# Reading a minibinder's interface with NatE, mutant by mutant

A proline flanked by two tyrosines sits in a loop of NatE, the N-terminal methionine N(alpha)-acetyltransferase. That loop, together with a nearby helix, a strand and other loops, forms the site addressed here by a 66-residue minibinder.

Target sequence: MTRATIELGNVTPHNIKQLKKLNSVVFPVYYNDKFYKDVLEAGELAKLAYYNDIVVGAVCCRIDTSEKSRRLYIMTLGCLYPYRRLGIGTMMVNHVLNYVERDGNFDSIFLHVQVNNEGAIDFYKKFGFEIVETKEHYYKRIEPADAHVLQKTLRSKEQRNGTHEENGKENKKAH

Starting binder: ETAEELIRRAESYLNEEERERFRRFVEFLRENGVDIKEFLEFLFSFPLFEQILKELVKQGNFYYKQ

Predicted complex (target, then binder):
């Protein structure tokens, strides 16, 4: 008997339906067709996590660009409950961190987390994320509706071209 | 197997409080256009589906709508 294999893989037209079903279990928030179209075009910014060839988790990110800032937004990151604490979440965050390190041009990484999600908050803090804002009534269809904005700063303000935030809101949970 | 048969199978793993939460979750999914049959078939495809189901119904936040 071999050890369990944990791997990241690409999102493709052949497996996008698996991602949709996974998201329905992990996140009690509806993601529309545009989300999944963007995921198919995201390249390394969207990955499935496999446990012994079974899709059990996923990370999906987008690039949030304004005239003065370039930030990476984690739209979704999570895995099925029985497969948590096996290092899958860490592997997905490290993938994202490695991506931004190789790119070199991101000011920060950020995400939204429900205010009661202490596990996710503690998890991201271990990677150097901090709560920088709390948005009231961020979620439309779930309670609590408030979200923390967690952010990892990658470049100082002097290293940027005058960053300005203009990002829209999305219903997402990090895991 | 129909959506209702799959719902009853899921409920067979749950106590009455959990069943009430599960029914609210199913209504949440229906209101958001999720195919319940496909969702439950996916859930049952996992060897650890009972643990997934139990955690799913512990979440209170799917009772609410905007």
């Amino acid at each position: 008997m071999t050890r369990a294999t944990i791997e990241l893989g690409n999102v493709t037209p052949h497996n996008i339906k698996q991602l949709k079903k996974l998201n329905s279990v992990v996140f009690p928030v509806y993601y529309n067709d545009k989300f999944y179209k963007d995921v198919l075009e995201a390249g390394e910014l969207a990955k499935l996590a496999y446990y012994n060839d079974i899709v059990v988790g996923a990370v999906c990110c987008r690039i949030d660009t304004s005239e003065k800032s370039r930030r990476l937004y984690i739209m979704t990151l999570g895995c099925l409950y029985p497969y948590r604490r096996l290092g899958i979440g860490t592997m997905m965050v490290n993938h994202v961190l490695n991506y931004v390190e190789r790119d070199g041009n991101f000011d920060s990484i950020f995400l939204h987390v429900q205010v009661n999600n202490e596990g996710a908050i503690d998890f991201y803090k271990k990677f150097g994320f901090e709560i920088v804002e709390t948005k009231e009534h961020y979620y439309k269809r779930i309670e609590p509706a408030d979200a923390h904005v967690l952010q990892k700063t990658l470049r100082s303000k002097e290293q940027r071209n005058g960053t300005h935030e203009e990002n829209g809101k999305e219903n997402k949970k990090a895991h | 197997e129909t959506a209702e048969e799959l719902i009853r199978r899921a409920e067979s793993y749950l106590n009455e409080e959990e069943r009430e939460r599960f029914r609210r979750f199913v209504e949440f999914l229906r209101e958001n256009g999720v195919d319940i049959k496909e969702f439950l078939e996916f859930l049952f495809s996992f060897p650890l589906f009972e643990q997934i189901l139990k955690e799913l119904v512990k979440q209170g936040n799917f009772y609410y709508k905007q």

All structures and outcomes here are computed rather than measured, so real binding may differ. Each mutant is built from and compared with the parent sequence, meaning the best design so far. Mutations are always in the binder.

## 1. F28G/F42R/L48Y

Binder F28 grazes target V29 and R141, F42 rests on target K21 and L22, and L48 lies against target P82. With F28G/F42R/L48Y, would the binder be expected to hold on more firmly?

Result: No, less firmly, according to the prediction.

The mutant cannot be placed on the target with confidence. Losing two aromatic rings and putting arginine beside a target lysine are plausible costs, but no single mutation can be blamed.

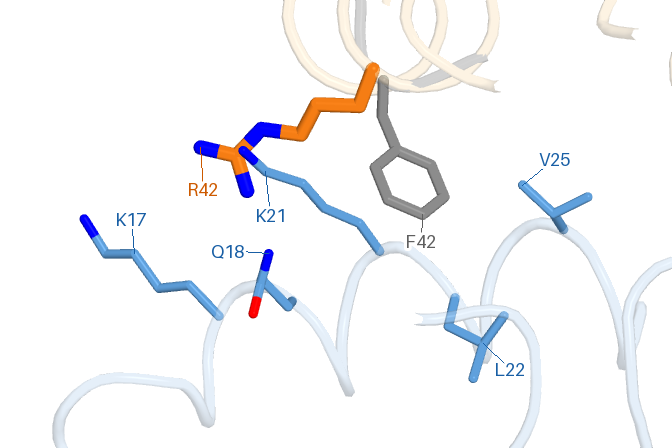
F42R laid onto the parent's pose near target K21, L22 and V25, with the old side chain gray, the new one orange and target residues blue. These views use one predicted model apiece and draw its polar contacts as dashes; the description keeps to bonds found in a majority of the models.

## 2. F46Y

F46, in a binder loop, nestles against target I54, L80 and Y83. Does F46Y help, hurt or make no difference?

Result: It helps predicted binding, and the mutant becomes the parent sequence.

The tyrosine packs against target I54, V55 and L80 and hydrogen-bonds to the backbone of V55. It probably gains by adding a polar anchor while keeping a ring on the hydrophobic patch. Elsewhere, binder E38 forms a salt bridge with target K21, and binder Y64 and Q66 gain hydrogen bonds.

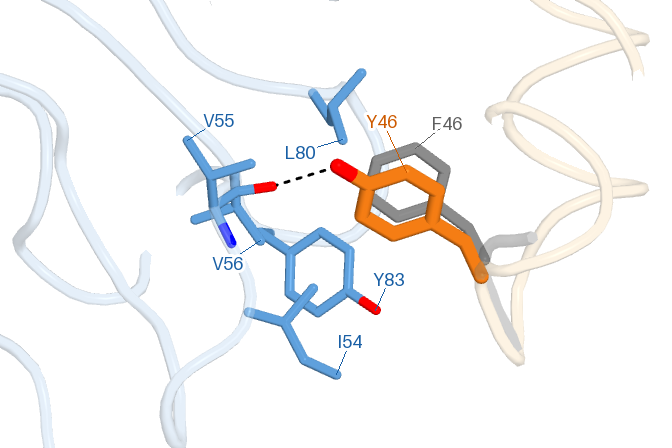
F46Y beside target I54, V55, L80 and Y83.

## 3. F25R/L56M

F25, in the binder's second helix, brushes target S24, while L56, in its fourth, leans on target V25. True or false: F25R/L56M strengthens binding.

Result: True, predicted binding improves greatly. Both mutations are carried forward.

Binder R25 hydrogen-bonds to the backbone of target S24, and M56 keeps the leucine's contact. The gain comes despite the loss of the new bonds from binder E38 and Y64. Arginine's long reach and hydrogen-bond donors are a likely explanation, though the methionine may contribute too.

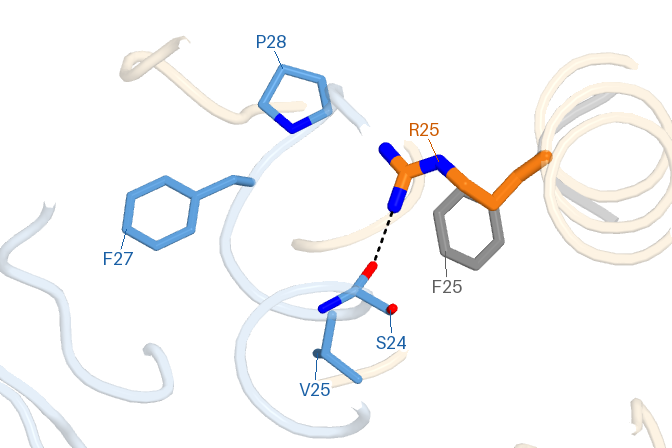
F25R beside target S24, V25, F27 and P28.

## 4. Q51K/Y63F/Y64G

Q51, in the binder's fourth helix, sits on target P82. In the binder's tail, Y63 contacts target V29 and Y139, and Y64 just reaches V29. Is Q51K/Y63F/Y64G a weaker or stronger partner for NatE?

Result: Stronger, the prediction suggests. This is the new parent sequence.

Binder F63 now lies against target R141, K51 only skims target Y81 and P82, and G64 has no lasting contact. A flexible glycine may help the tail settle, but the three effects cannot be separated.

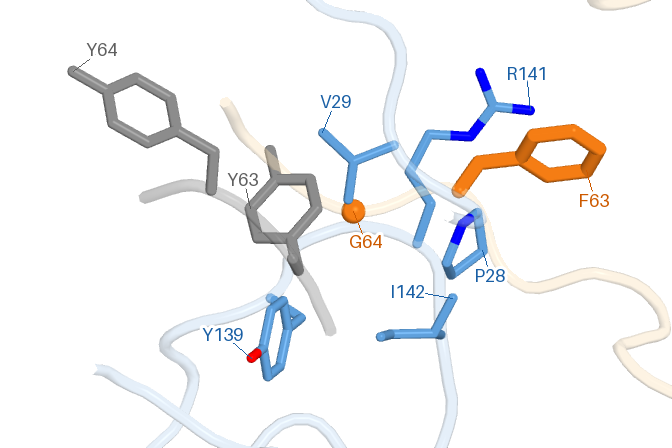
Y63F and Y64G near target V29, Y139 and R141, with the old binder laid onto the new pose.

## 5. Y46K/G64V

Binder Y46 covers target I54 and L80 and bonds to the V55 backbone, while binder G64 has no steady partner. Would Y46K/G64V give a firmer hold?

Result: No, the modelled hold is far weaker. The parent sequence stays.

Binder K46 still reaches target I54 and L80, and V64 picks up target V29. The missing ring and backbone bond at position 46 are the likely cost, although valine could also restrict the tail.

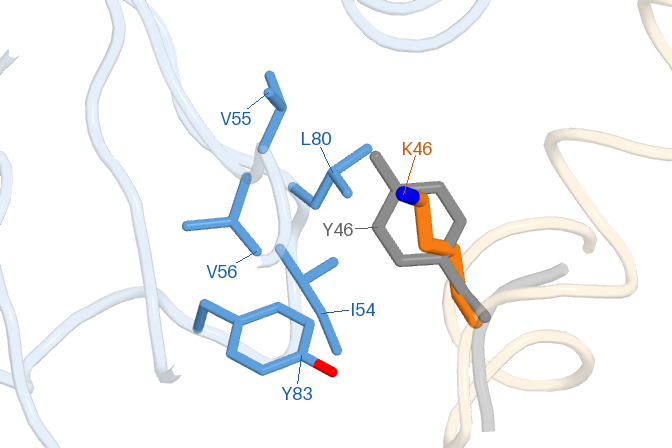
Y46K beside target I54, V55 and L80.

## 6. F62Y

F62, in the binder's tail, rests against target P28 and I142. Is F62Y helpful, harmful or neutral?

Result: Helpful to computed binding, so Y62 joins the parent sequence.

The ring keeps both partners, and the tyrosine adds a hydrogen bond to the backbone of target P28. The pose shifts, and the backbone of binder F63 gains a bond to target R141. As at position 46, a hydroxyl seems to secure a ring that is already well placed.

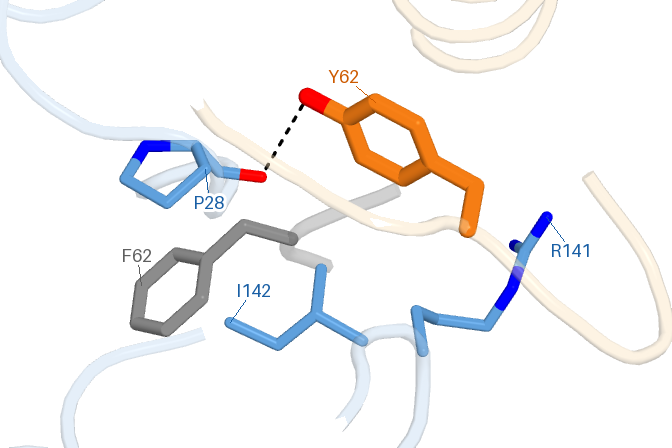
F62Y near target P28, R141 and I142, with the old binder laid onto the new pose.

## 7. R25F/N32F

Binder R25 now bonds to the backbone of target S24, V25 and F27. Farther along the same binder helix, N32 touches target Y30 and bonds to it through its own backbone. True or false: R25F/N32F strengthens binding.

Result: False; predicted binding gets much weaker, and neither mutation is kept.

No reliable pose emerges. Phenylalanine cannot donate hydrogen bonds to the carbonyls at the end of the target helix, which probably matters. Yet the starting binder finds a pose with F25, so N32F may share the blame.

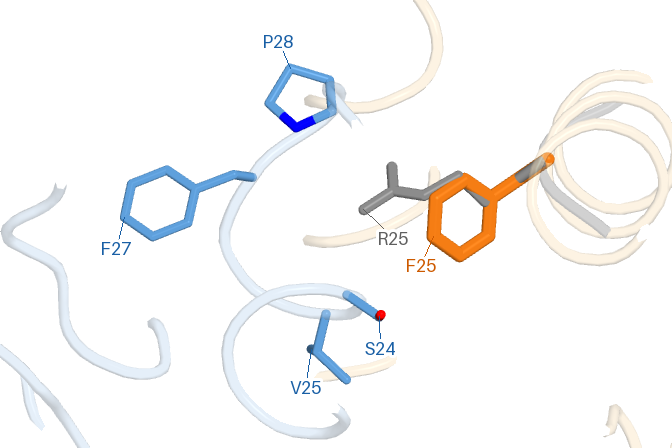
R25F laid onto the parent's pose near target S24, V25 and F27.

## 8. K65E

K65, near the binder's C-terminus, uses its backbone to hydrogen-bond to target R141. Does K65E make a weaker or stronger partner?

Result: Weaker, by prediction. The parent sequence keeps K65.

E65 loses that bond and only brushes target Y30 and N32. Binder F28 and V34 lose packing contacts, though binder Q59 gains a bond to the backbone of target V26. Since the original bond comes from the backbone, the side chain may act indirectly, by influencing where the tail lies.

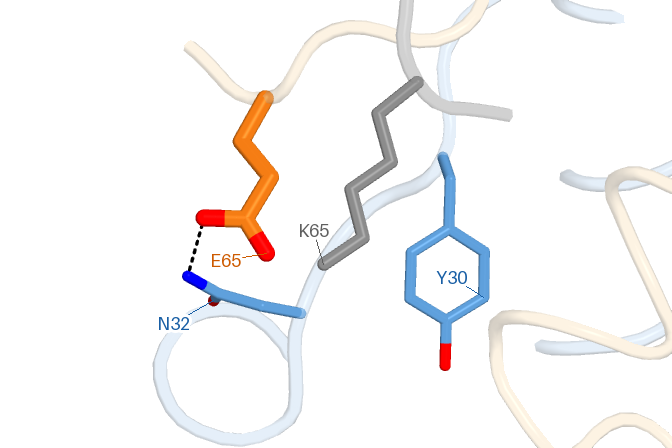
K65E near target Y30 and N32, with the old binder laid onto the new pose.

## 9. K65Y

Binder K65 again starts with its backbone bonded to target R141. Would the binder hold on more firmly with K65Y?

Result: No, it is expected to hold less firmly, and the mutation is dropped.

The tyrosine finds target V29 and Y31, but the pose shifts. Binder N61 loses its bond to target E143, and binder Y62 its bond to target P28. Both replacements at this position appear to draw the tail out of a better arrangement.

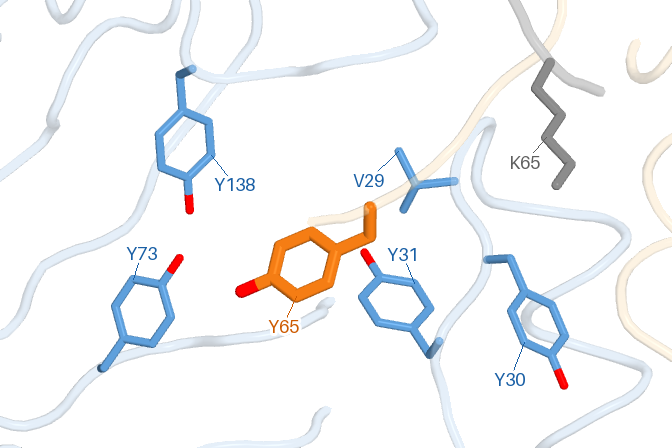
K65Y near target V29, Y30 and Y31, with the old binder laid onto the new pose.

## 10. G64E

G64, in the binder's tail, makes no persistent contact with NatE. Does G64E help, hurt or change nothing?

Result: It hurts predicted binding, so glycine stays.

The glutamate only grazes target V29, Y30 and R141. Binder Q59 and Y62 gain hydrogen bonds, while binder R25 loses those to target V25 and F27. Glycine may let the tail bend in a way that suits the surrounding contacts.

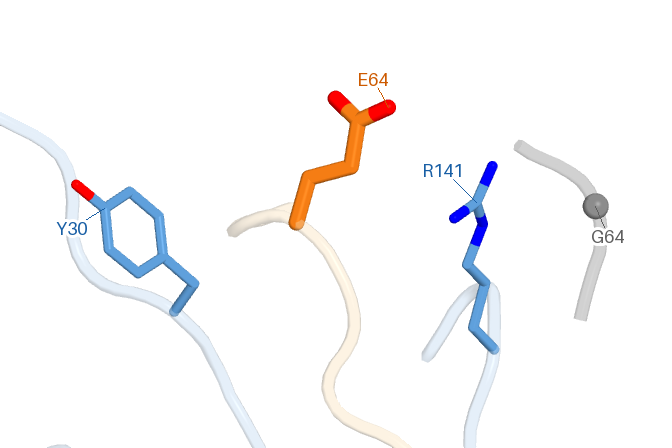
G64E near target Y30 and R141, with the old binder laid onto the new pose.

## 11. E55D

E55, in the binder's fourth helix, lies against target Y81. True or false: E55D strengthens binding.

Result: False; computed binding is essentially unchanged. The parent sequence retains E55.

The shorter aspartate still contacts target Y81 and adds a salt bridge with target R84. Surface charge pairs often barely repay the cost of displacing water, which may be the case here.

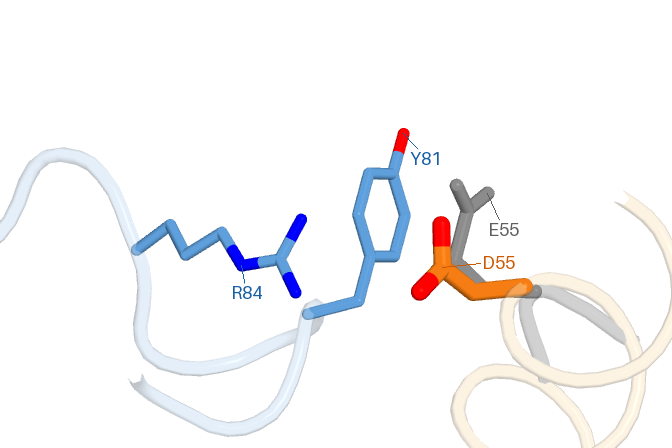
E55D beside target Y81 and R84.

## 12. Y46M/Y62L

Binder Y46 sits on target I54 and L80, and binder Y62 on target P28 and I142. Each also bonds to the target's backbone. Is Y46M/Y62L a weaker or stronger partner?

Result: Far weaker, the model suggests. Both tyrosines stay.

M46 retains only target I54, L62 keeps its packing partners, and neither side chain can make the hydrogen bond. The pose shifts, and binder N61 and F63 lose their bonds to target E143 and R141. The missing hydroxyls probably matter, though each mutation's share is unknown.

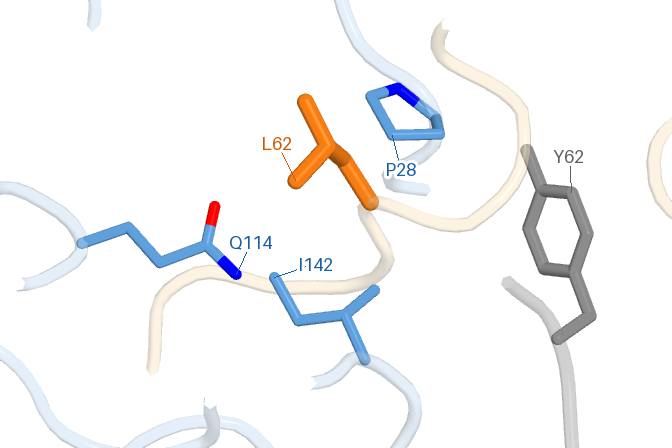
Y62L near target P28, Q114 and I142, with the old binder laid onto the new pose.

## 13. Y62P

Binder Y62 spans target P28 and I142 and bonds to the P28 backbone. Would Y62P tighten the hold?

Result: No, the predicted hold is looser, and the parent sequence stands.

Proline makes only glancing contact with target P28, R141 and I142, and binder N61 loses its backbone pairing with target E143. Proline is probably too short to bridge the two target loops, and its rigid backbone may also distort the tail.

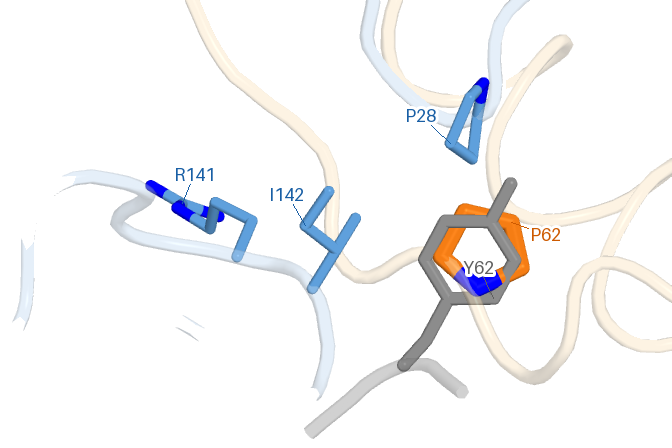
Y62P beside target P28, R141 and I142.

## 14. E38A

E38, in the binder's third helix, has only a faint contact with target K21. Is E38A helpful, harmful or neutral?

Result: Very harmful to modelled binding. E38 stays.

Alanine's contact is similarly faint, so the local contacts do not explain the drop. Farther away, binder F28 leaves target V29 and R141, and binder N61 loses its bond to target E143. Attraction to target K21, a salt-bridge partner in some mutants, is one possible role for the glutamate.

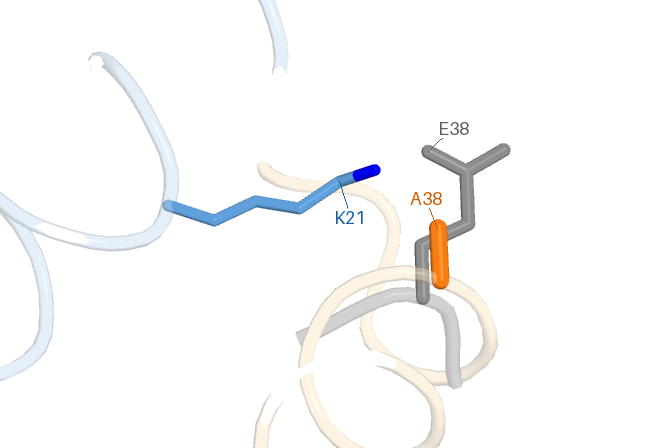
E38A beside target K21.

## 15. Y46F

Binder Y46 lies on target I54 and L80 and bonds to the V55 backbone. True or false: Y46F strengthens binding.

Result: False; predicted binding gets far weaker, and tyrosine is retained.

Phenylalanine still packs against target I54, L80 and Y83, but the pose shifts and binder N61 and Y62 lose hydrogen bonds. Only a hydroxyl has been removed, which supports the idea that its bond helps position the whole binder.

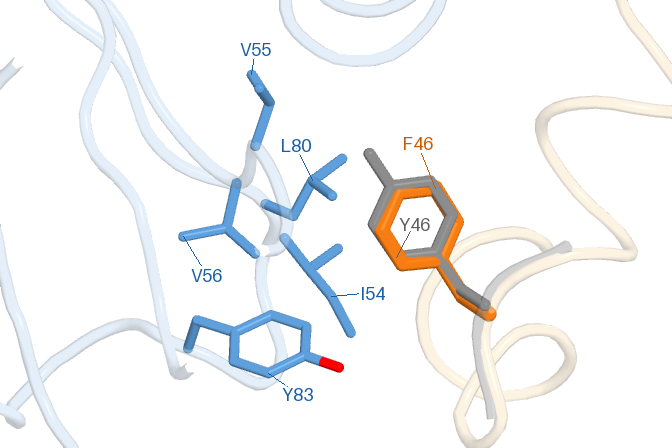
Y46F beside target I54, V55, L80 and Y83.

## 16. F42M

F42, in the binder's third helix, covers K21, L22 and V25 on the target helix. Does F42M make a weaker or stronger partner?

Result: Much weaker, as computed. The parent sequence keeps F42.

Methionine contacts only target K21. Binder E38 gains a salt bridge with that lysine, but binder F28, V34 and N61 all lose contacts. A broad, rigid ring likely covers this hydrophobic surface better than a slim, flexible chain.

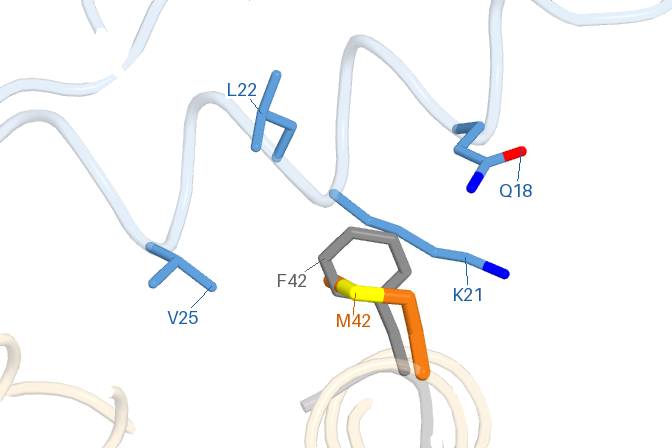
F42M beside target Q18, K21, L22 and V25.

## 17. L29F

L29, in the binder's second helix, just reaches target S24. Would the binder hold on more firmly with L29F?

Result: No, far less firmly in the prediction. Leucine stays.

The ring presses against target S24 and the pose shifts. Binder Y62 gains a bond to that serine's backbone, but binder R25 loses its bonds to target V25 and F27. The extra bulk may push the binder helix out of position.

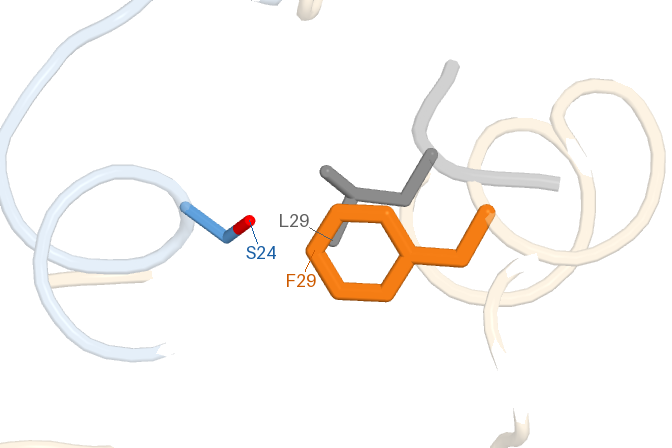
L29F beside target S24.

## What NatE wants from a binder

The best design overall is mutant 6, which carries F25R/F46Y/Q51K/L56M/F62Y/Y63F/Y64G and is predicted to bind far better than the starting binder.

Final sequence: ETAEELIRRAESYLNEEERERFRRRVEFLRENGVDIKEFLEFLFSYPLFEKILKEMVKQGNYFGKQ

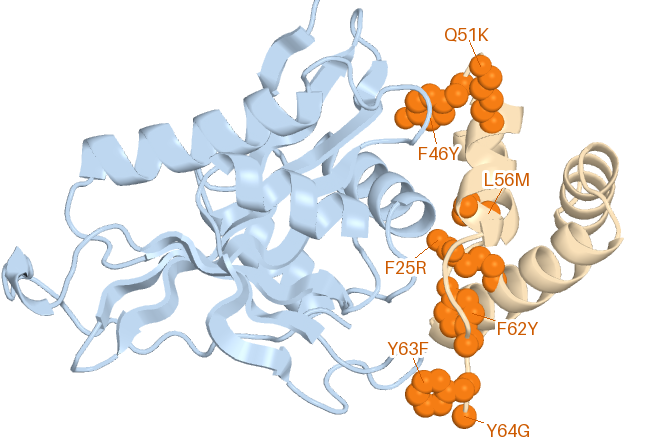
The final complex, with the target pale blue, the binder pale orange and side chains that differ from the start shown as orange spheres.

The predictions favor hydrophobic packing anchored by hydrogen bonds to the target's backbone. The clearest cases are tyrosines at binder positions 46 and 62, each supported by single mutations. The first covers target I54 and L80 and bonds to V55, while the second bridges target P28 and I142 and bonds to P28. Arginine at binder position 25 fits the same theme at target S24, V25 and F27, though it is never changed alone.

Around these anchors, the models favor phenylalanine at binder position 42 against the target helix and, for less clear reasons, glutamate at 38. Hydrophobic binder residues complete the surface: L48 and I52 meet the loop around target P82, M56 meets target V25, and F28 and V34 meet target Y30. The binder's tail hydrogen-bonds through its backbone to target R141 and E143, and fares best with glycine at 64 and lysine at 65. Either acidic residue serves at binder position 55.

The predictions argue against removing either tyrosine hydroxyl, giving up the ring at binder position 42, adding bulk at 29 or placing proline at 62. They also discourage gaining a local contact at the expense of the backbone hydrogen bonds around it.